Scientist: The target is an EfeO-type cupredoxin-like domain-containing protein from Actinomycetes.

Target sequence: MKTVHALLLALLVLAGCSATPQASPPAEPLVLRLSVEQASPQRVEAVRGQAVELTVTSEQPVDVHVHGIDVLAKAESGKPAVLKFTVDRTGTFDVEAHPDTLLVQLVVR

Starting nanobody: EVQLVESGGGVVQPGGSLRLSCVASRINFSTEAMAWYRQTPGNQRDWLATILASGTTFYADSVKGRFTVSRDNAKNTVYLQMNSLRPEDTALYYCRDLFTDYWGQGTLVTVSS

Predicted starting complex, target first:
Amino acid sequence: MKTVHALLLALLVLAGCSATPQASPPAEPLVLRLSVEQASPQRVEAVRGQAVELTVTSEQPVDVHVHGIDVLAKAESGKPAVLKFTVDRTGTFDVEAHPDTLLVQLVVR
Amino acid sequence: EVQLVESGGGVVQPGGSLRLSCVASRINFSTEAMAWYRQTPGNQRDWLATILASGTTFYADSVKGRFTVSRDNAKNTVYLQMNSLRPEDTALYYCRDLFTDYWGQGTLVTVSS
Repeated sequence: MKTVHALLLALLVLAGCSATPQASPPAEPLVLRLSVEQASPQRVEAVRGQAVELTVTSEQPVDVHVHGIDVLAKAESGKPAVLKFTVDRTGTFDVEAHPDTLLVQLVVR
Repeated sequence: EVQLVESGGGVVQPGGSLRLSCVASRINFSTEAMAWYRQTPGNQRDWLATILASGTTFYADSVKGRFTVSRDNAKNTVYLQMNSLRPEDTALYYCRDLFTDYWGQGTLVTVSS
């Protein structure tokens, strides 16, 4: 019976992962103004940890929701919704005015 | 349409101070978010500071503690107070209305001994 010591090795390679330094989020805030009546949905890129301020105007009373982050505000004539938040995780987050008006998709990296 | 006019640029020695102004017209200024940028030859414009309609401010790390953005809604004006100026602050300085994406023509700042 032969016992084989295959030691070696080292397929554990290694990896030497270059630990990528974690980039700081941009200091520049993402600032958007959106209109329910003139909604033209776009994808807007953001970075995890970036400050975001959305101003949503509407001629009718609506609830504005950032899906997946659970930020909610009301807009009505003369009183825009102002939503201030940061996004702490990557993904795509829909900004909607109820019922079912997509204002923008935030693509967070 | 919207007009933004920067002023207050000039030549100043290192360590000096300068205040830039940007006057907006043909717009309801009190609801706008305003920002300052600068550009050196051959480079993209660099963001420096933002002031929201609420008065909340944001700064790039390169200018934090030296530059202060402020606004006077009665004068439709945004300001950039620049202190402790360095030769690397030499640039063309622009203001921008973030909601209408209009830019001013720029005001030149030269920091030279």

Colleague: Every structure and binding outcome here is a prediction drawn from a modelled interface, with nothing measured.

Scientist: Numbering sequentially along each chain, which way does Thr31Ile in the binder's CDR1 move predicted binding?

Colleague: Downward. Thr31 only grazes the target's Arg33, yet with isoleucine the model finds no reliable pose. So faint a contact does not explain the loss.

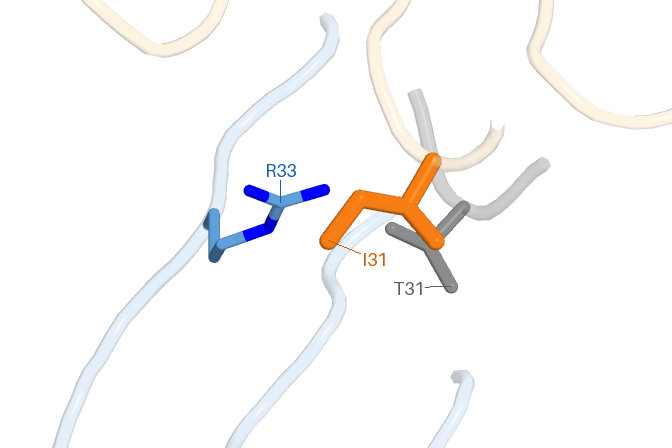
Thr31Ile beside the target's Arg33, with the old side chain gray, the new one orange and target residues blue. Here and below, any dashes link polar atoms that lie close in one sampled model; a bond that most other predictions lack is treated as absent in the text.

Scientist: Does Phe58Asp, in CDR2, weaken or strengthen the modelled grip?

Colleague: It weakens it. Phe58 rests against the target's Pro29 and Ala51, and the aspartate variant has no convincing placement. A short, charged side chain is probably a poor cover for those nonpolar residues.

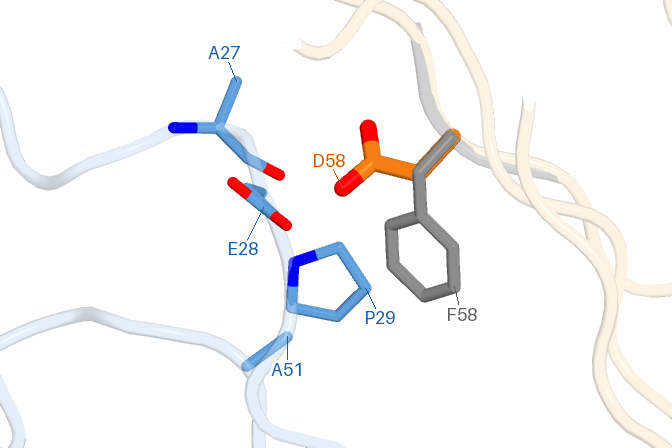
Phe58Asp laid onto the earlier pose, with the target's Ala27, Glu28, Pro29 and Ala51.

Scientist: What is the verdict on Phe99Asp, in CDR3?

Colleague: Unfavourable; predicted binding goes down. Phe99 lies along the target strand at Val31, Leu32 and Arg33. Aspartate could in principle pair with that arginine, but no dependable complex emerges, which suggests the ring's packing matters more.

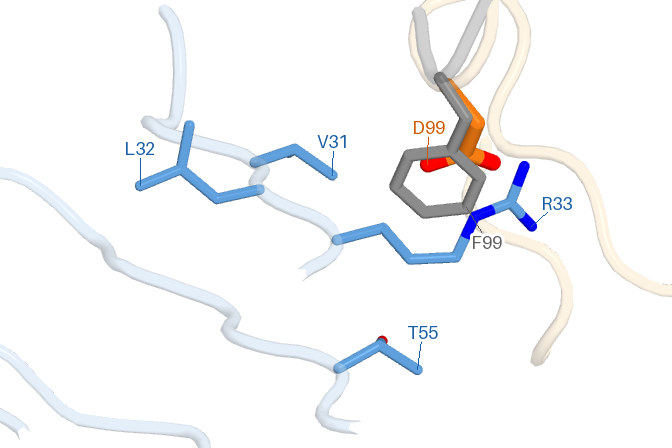
Phe99Asp laid onto the earlier pose, with the target's Val31, Leu32, Arg33 and Thr55.

Scientist: Is Phe99Glu expected to make the binder stick better?

Colleague: No, predicted binding is worse. Glutamate reaches farther than aspartate, but it too gives up the ring against the target strand, and the pose is again uncertain.

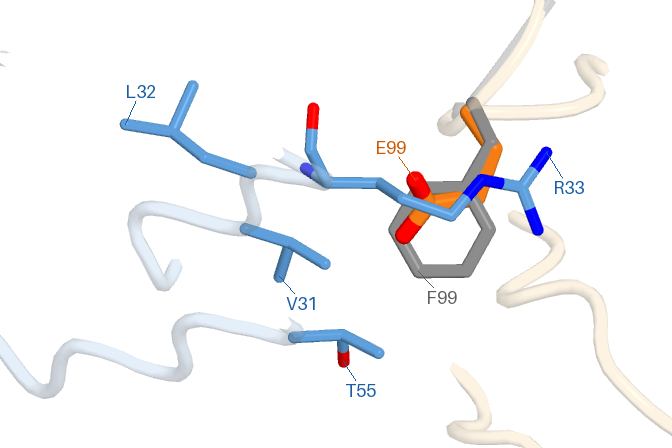
Phe99Glu laid onto the earlier pose, with the target's Val31, Leu32, Arg33 and Thr55.

Scientist: Characterise the outcome of Leu98Pro, also in CDR3.

Colleague: Impaired binding, as modelled. Leu98 sits against the target's Val31, and the proline variant cannot be placed with confidence. Proline restricts the backbone and lacks an amide hydrogen, so it may distort the loop that presents the binder's Phe99.

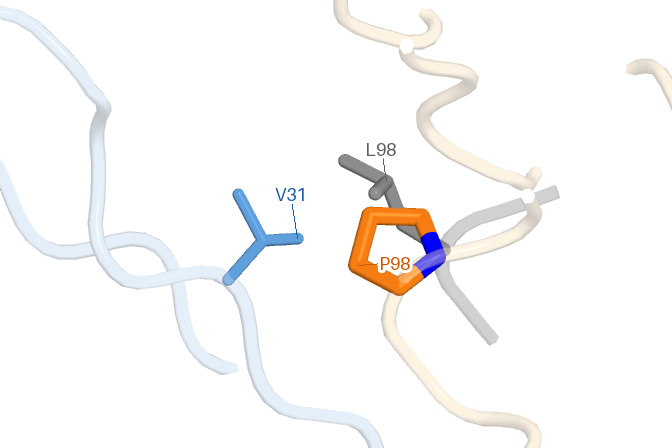
Leu98Pro beside the target's Val31.

Scientist: Where does Phe58Tyr stand against the working design, still the starting nanobody?

Colleague: Ahead in predicted binding, so it becomes the working design. Tyrosine keeps the ring against the target's Pro29 and Ala51 and adds a hydroxyl. That may suit a partly exposed edge, though the unchanged contacts do not reveal the source of the gain.

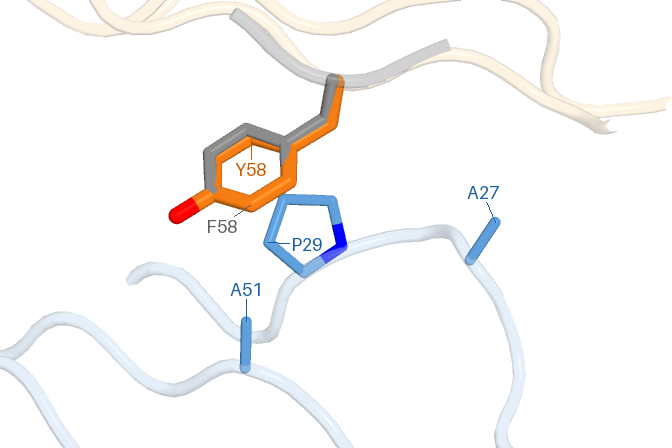
Phe58Tyr with the target's Ala27, Pro29 and Ala51.

Scientist: In what direction, if any, does Phe99Tyr move binding?

Colleague: Sharply upward in the prediction, and it joins Phe58Tyr in the working design. Like phenylalanine, Tyr99 covers the target's Val31, Leu32 and Arg33. An aromatic ring can lie against both aliphatic groups and arginine, but no new contact accounts for the hydroxyl's large benefit.

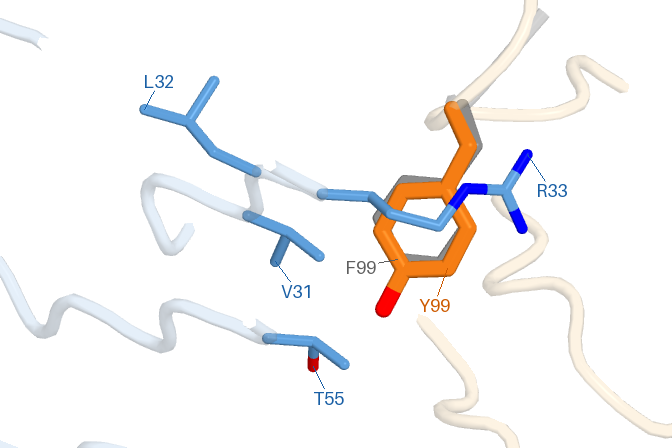
Phe99Tyr with the target's Val31, Leu32, Arg33 and Thr55.

Scientist: Does Tyr99Leu tighten or loosen the grip?

Colleague: It loosens the predicted grip greatly. Tyrosine's packing along the target strand gives way to an unsettled pose. Leucine is hydrophobic, so this site seems to need the breadth or flatness of a ring as well.

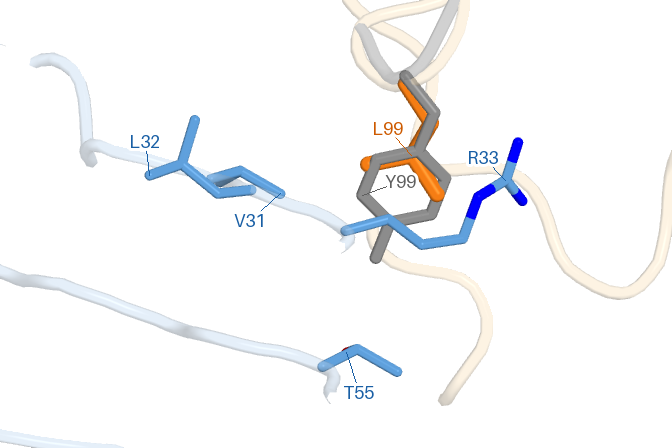
Tyr99Leu laid onto the earlier pose, with the target's Val31, Leu32, Arg33 and Thr55.

Scientist: What verdict would you give Arg96Ile, at the base of CDR3?

Colleague: Very unfavourable; computed binding falls steeply. Arg96 only brushes the target's Glu28, yet isoleucine leaves no trustworthy pose. The arginine may attract that acidic residue or support its own loop, but the contact alone cannot explain so large a drop.

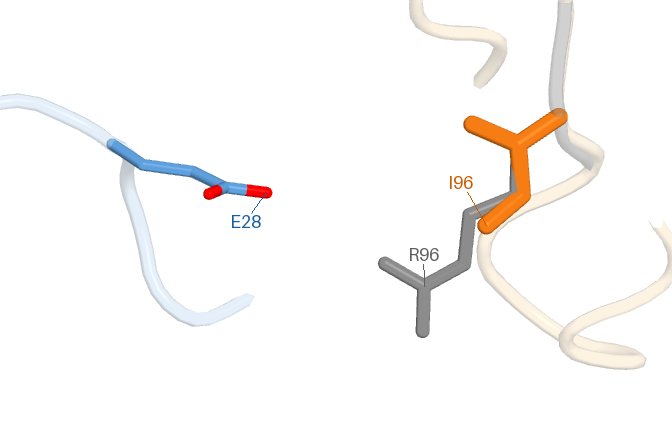
Arg96Ile laid onto the earlier pose, with the target's Glu28.

Scientist: Does Glu32Gln, in CDR1, help the binder stick?

Colleague: No, it makes predicted binding worse. The binder's Glu32 forms a salt bridge with the target's Arg33, while glutamine makes a hydrogen bond to it. The side chains are nearly the same shape, which points to the value of the negative charge.

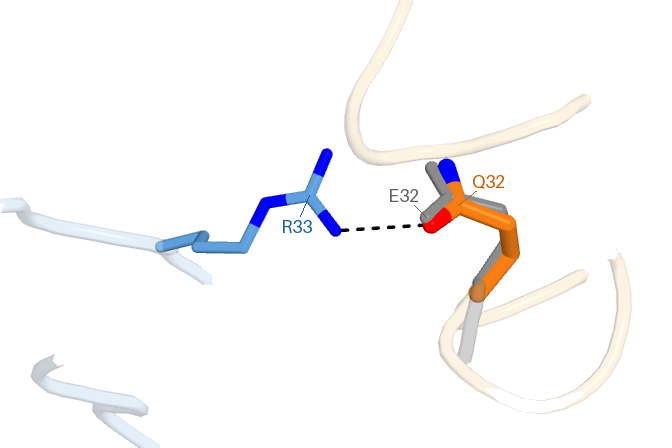
Glu32Gln beside the target's Arg33.

Scientist: How would you characterise Thr56Asn, in CDR2?

Colleague: Impaired binding is the prediction. Thr56 skims the target's Lys84, and asparagine skims both Lys84 and Glu53 without engaging either firmly. These light contacts leave the cause unclear.

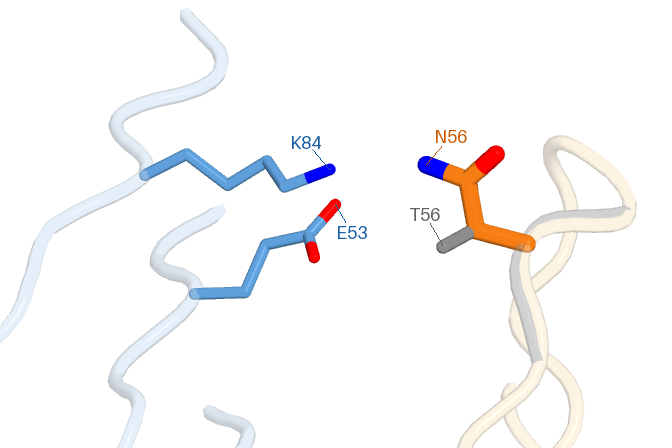
Thr56Asn with the target's Glu53 and Lys84, the old binder laid onto the new pose.

Scientist: Where does Leu52Phe, in the same loop, stand relative to the working design?

Colleague: Far behind in predicted binding. Leu52 nestles against the target's Val31, while the phenylalanine variant has no credible pose. There may be too little room here for a rigid aromatic ring.

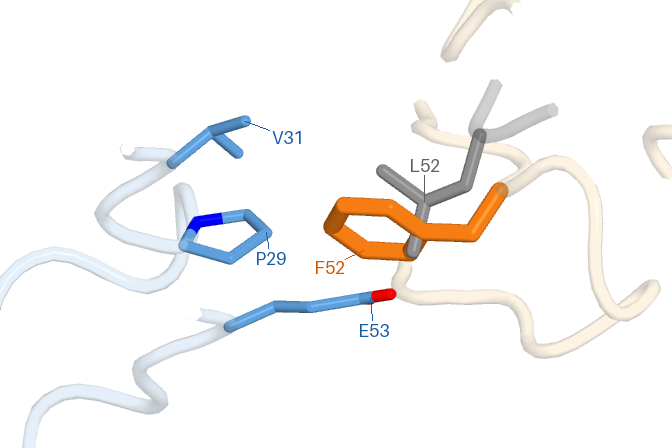
Leu52Phe with the target's Pro29, Val31 and Glu53.

Scientist: Which way does Tyr99Asn move binding?

Colleague: Steeply downward in the model. Asparagine still lies against the target's Arg33 but loses its Val31 and Leu32. The backbone of the binder's Thr31 gains a hydrogen bond to Arg33, which apparently cannot make up for the missing ring.

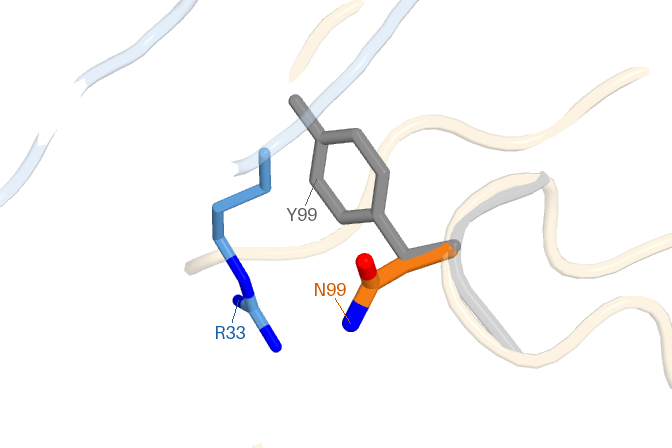
Tyr99Asn beside the target's Arg33, the old binder laid onto the new pose.

Scientist: Does Tyr58Leu weaken or strengthen the hold on the target?

Colleague: It greatly weakens the predicted hold. In the working design Tyr58 leans on the target's Pro29, and with leucine the placement becomes unreliable. Aromatic faces stack well against proline rings, which a branched aliphatic chain may not reproduce.

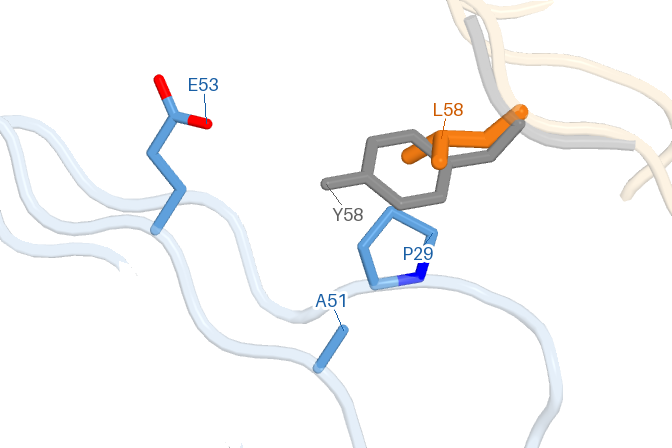
Tyr58Leu laid onto the earlier pose, with the target's Pro29, Ala51 and Glu53.

Scientist: And the verdict on Tyr58Asp?

Colleague: Strongly unfavourable; predicted binding drops and the model settles on no clear pose. Aspartate removes the ring from the target's Pro29, as it does when replacing phenylalanine. Its charge may also sit badly near the target's Glu53.

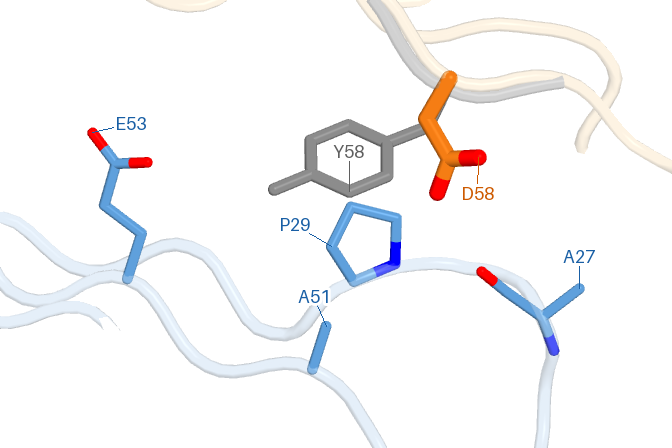
Tyr58Asp laid onto the earlier pose, with the target's Ala27, Pro29, Ala51 and Glu53.

Scientist: Does Tyr58Thr make the binder stick better?

Colleague: No, predicted binding is much worse, with the pose in doubt. Threonine has a hydroxyl but neither tyrosine's reach nor a flat face for the target's Pro29. The ring appears to be what this position depends on.

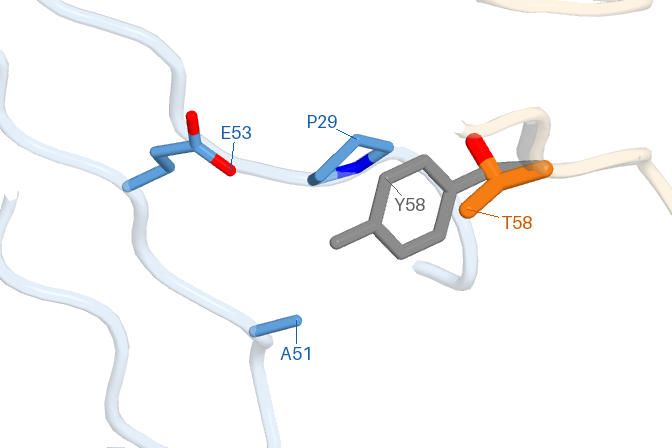
Tyr58Thr laid onto the earlier pose, with the target's Pro29, Ala51 and Glu53.

Scientist: Characterise the outcome of Leu52Pro.

Colleague: Greatly improved binding, as computed, and the edit enters the working design. Pro52 keeps leucine's contact with the target's Val31 and also meets its Glu53. Nearby, the binder's Ser54 gains a hydrogen bond to that glutamate, and its Thr56 now hydrogen-bonds to and rests against the target's Lys84. Compact proline may shape CDR2 or let it settle closer, which would also fit the loss with bulky phenylalanine.

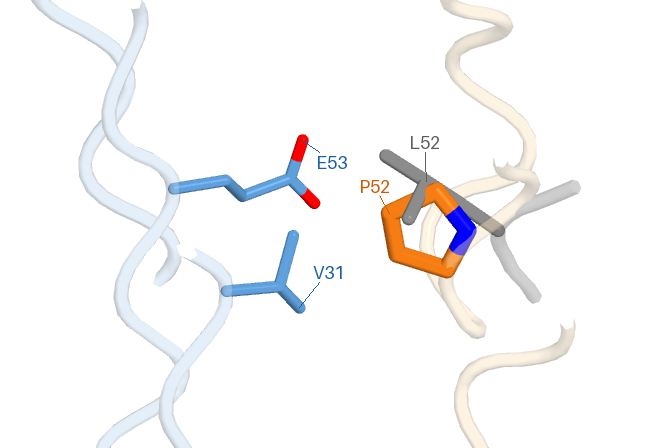
Leu52Pro with the target's Val31 and Glu53.

Scientist: Where does Leu98Val stand relative to the working design?

Colleague: About level in predicted binding, so leucine stays. Leu98 now only grazes the target's Val31, and valine does the same. The binder's Arg96 gains a salt bridge with the target's Glu28, without a clear overall benefit. Since valine is tolerated, the loss with proline here more likely reflects the backbone than side-chain size.

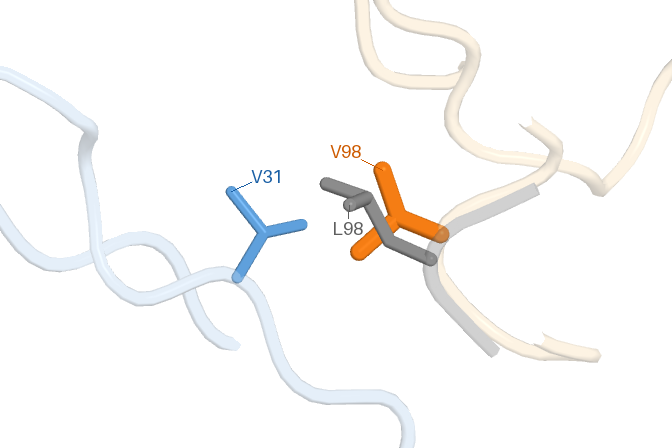
Leu98Val beside the target's Val31.

Scientist: Which design is best overall?

Colleague: The one carrying Leu52Pro/Phe58Tyr/Phe99Tyr. Its predicted binding is far better than that of the starting nanobody, and its interface is modelled with confidence.

Final sequence: EVQLVESGGGVVQPGGSLRLSCVASRINFSTEAMAWYRQTPGNQRDWLATIPASGTTYYADSVKGRFTVSRDNAKNTVYLQMNSLRPEDTALYYCRDLYTDYWGQGTLVTVSS

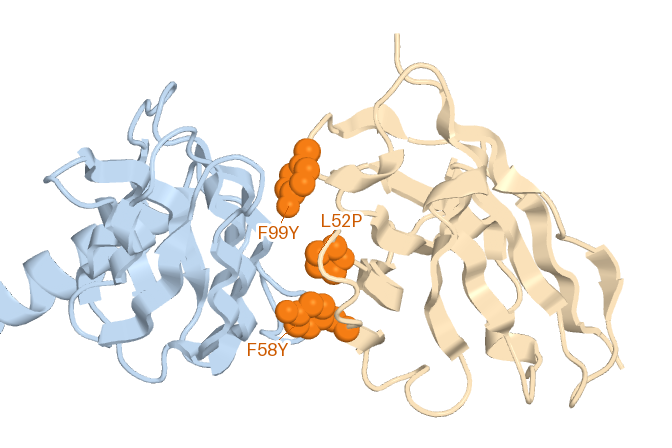
The whole final complex, with the target pale blue, the binder pale orange and the side chains changed from the start as orange spheres.

Scientist: What does this target want from a binder?

Colleague: The predictions favour aromatic rings at binder positions 58 and 99, with tyrosine the best tried at both. Tyr99 covers the target's Val31, Leu32 and Arg33. Tyr58 lies on the target's Pro29 and Ala51, and in the final model hydrogen-bonds to its Glu53. They also favour a compact proline at binder position 52, against the target's Val31 and Glu53, with the binder's Ser54 and Thr56 offering hydrogen bonds to the target's Glu53 and Lys84.

A negative charge is preferred at binder position 32, facing the target's Arg33, which the backbone of the binder's Thr31 also binds in the final model. The binder's Tyr37, Trp47 and Thr50 hold the target loop from Ala27 to Pro29, though no variant tests them. Binder position 98 accepts leucine or valine.

On the binder, the predictions argue against non-aromatic residues at 58 or 99, phenylalanine at 52, proline at 98 and a neutral glutamine at 32. They also favour keeping Thr31, Thr56 and Arg96, where replacements lower predicted binding even though the original contacts look faint.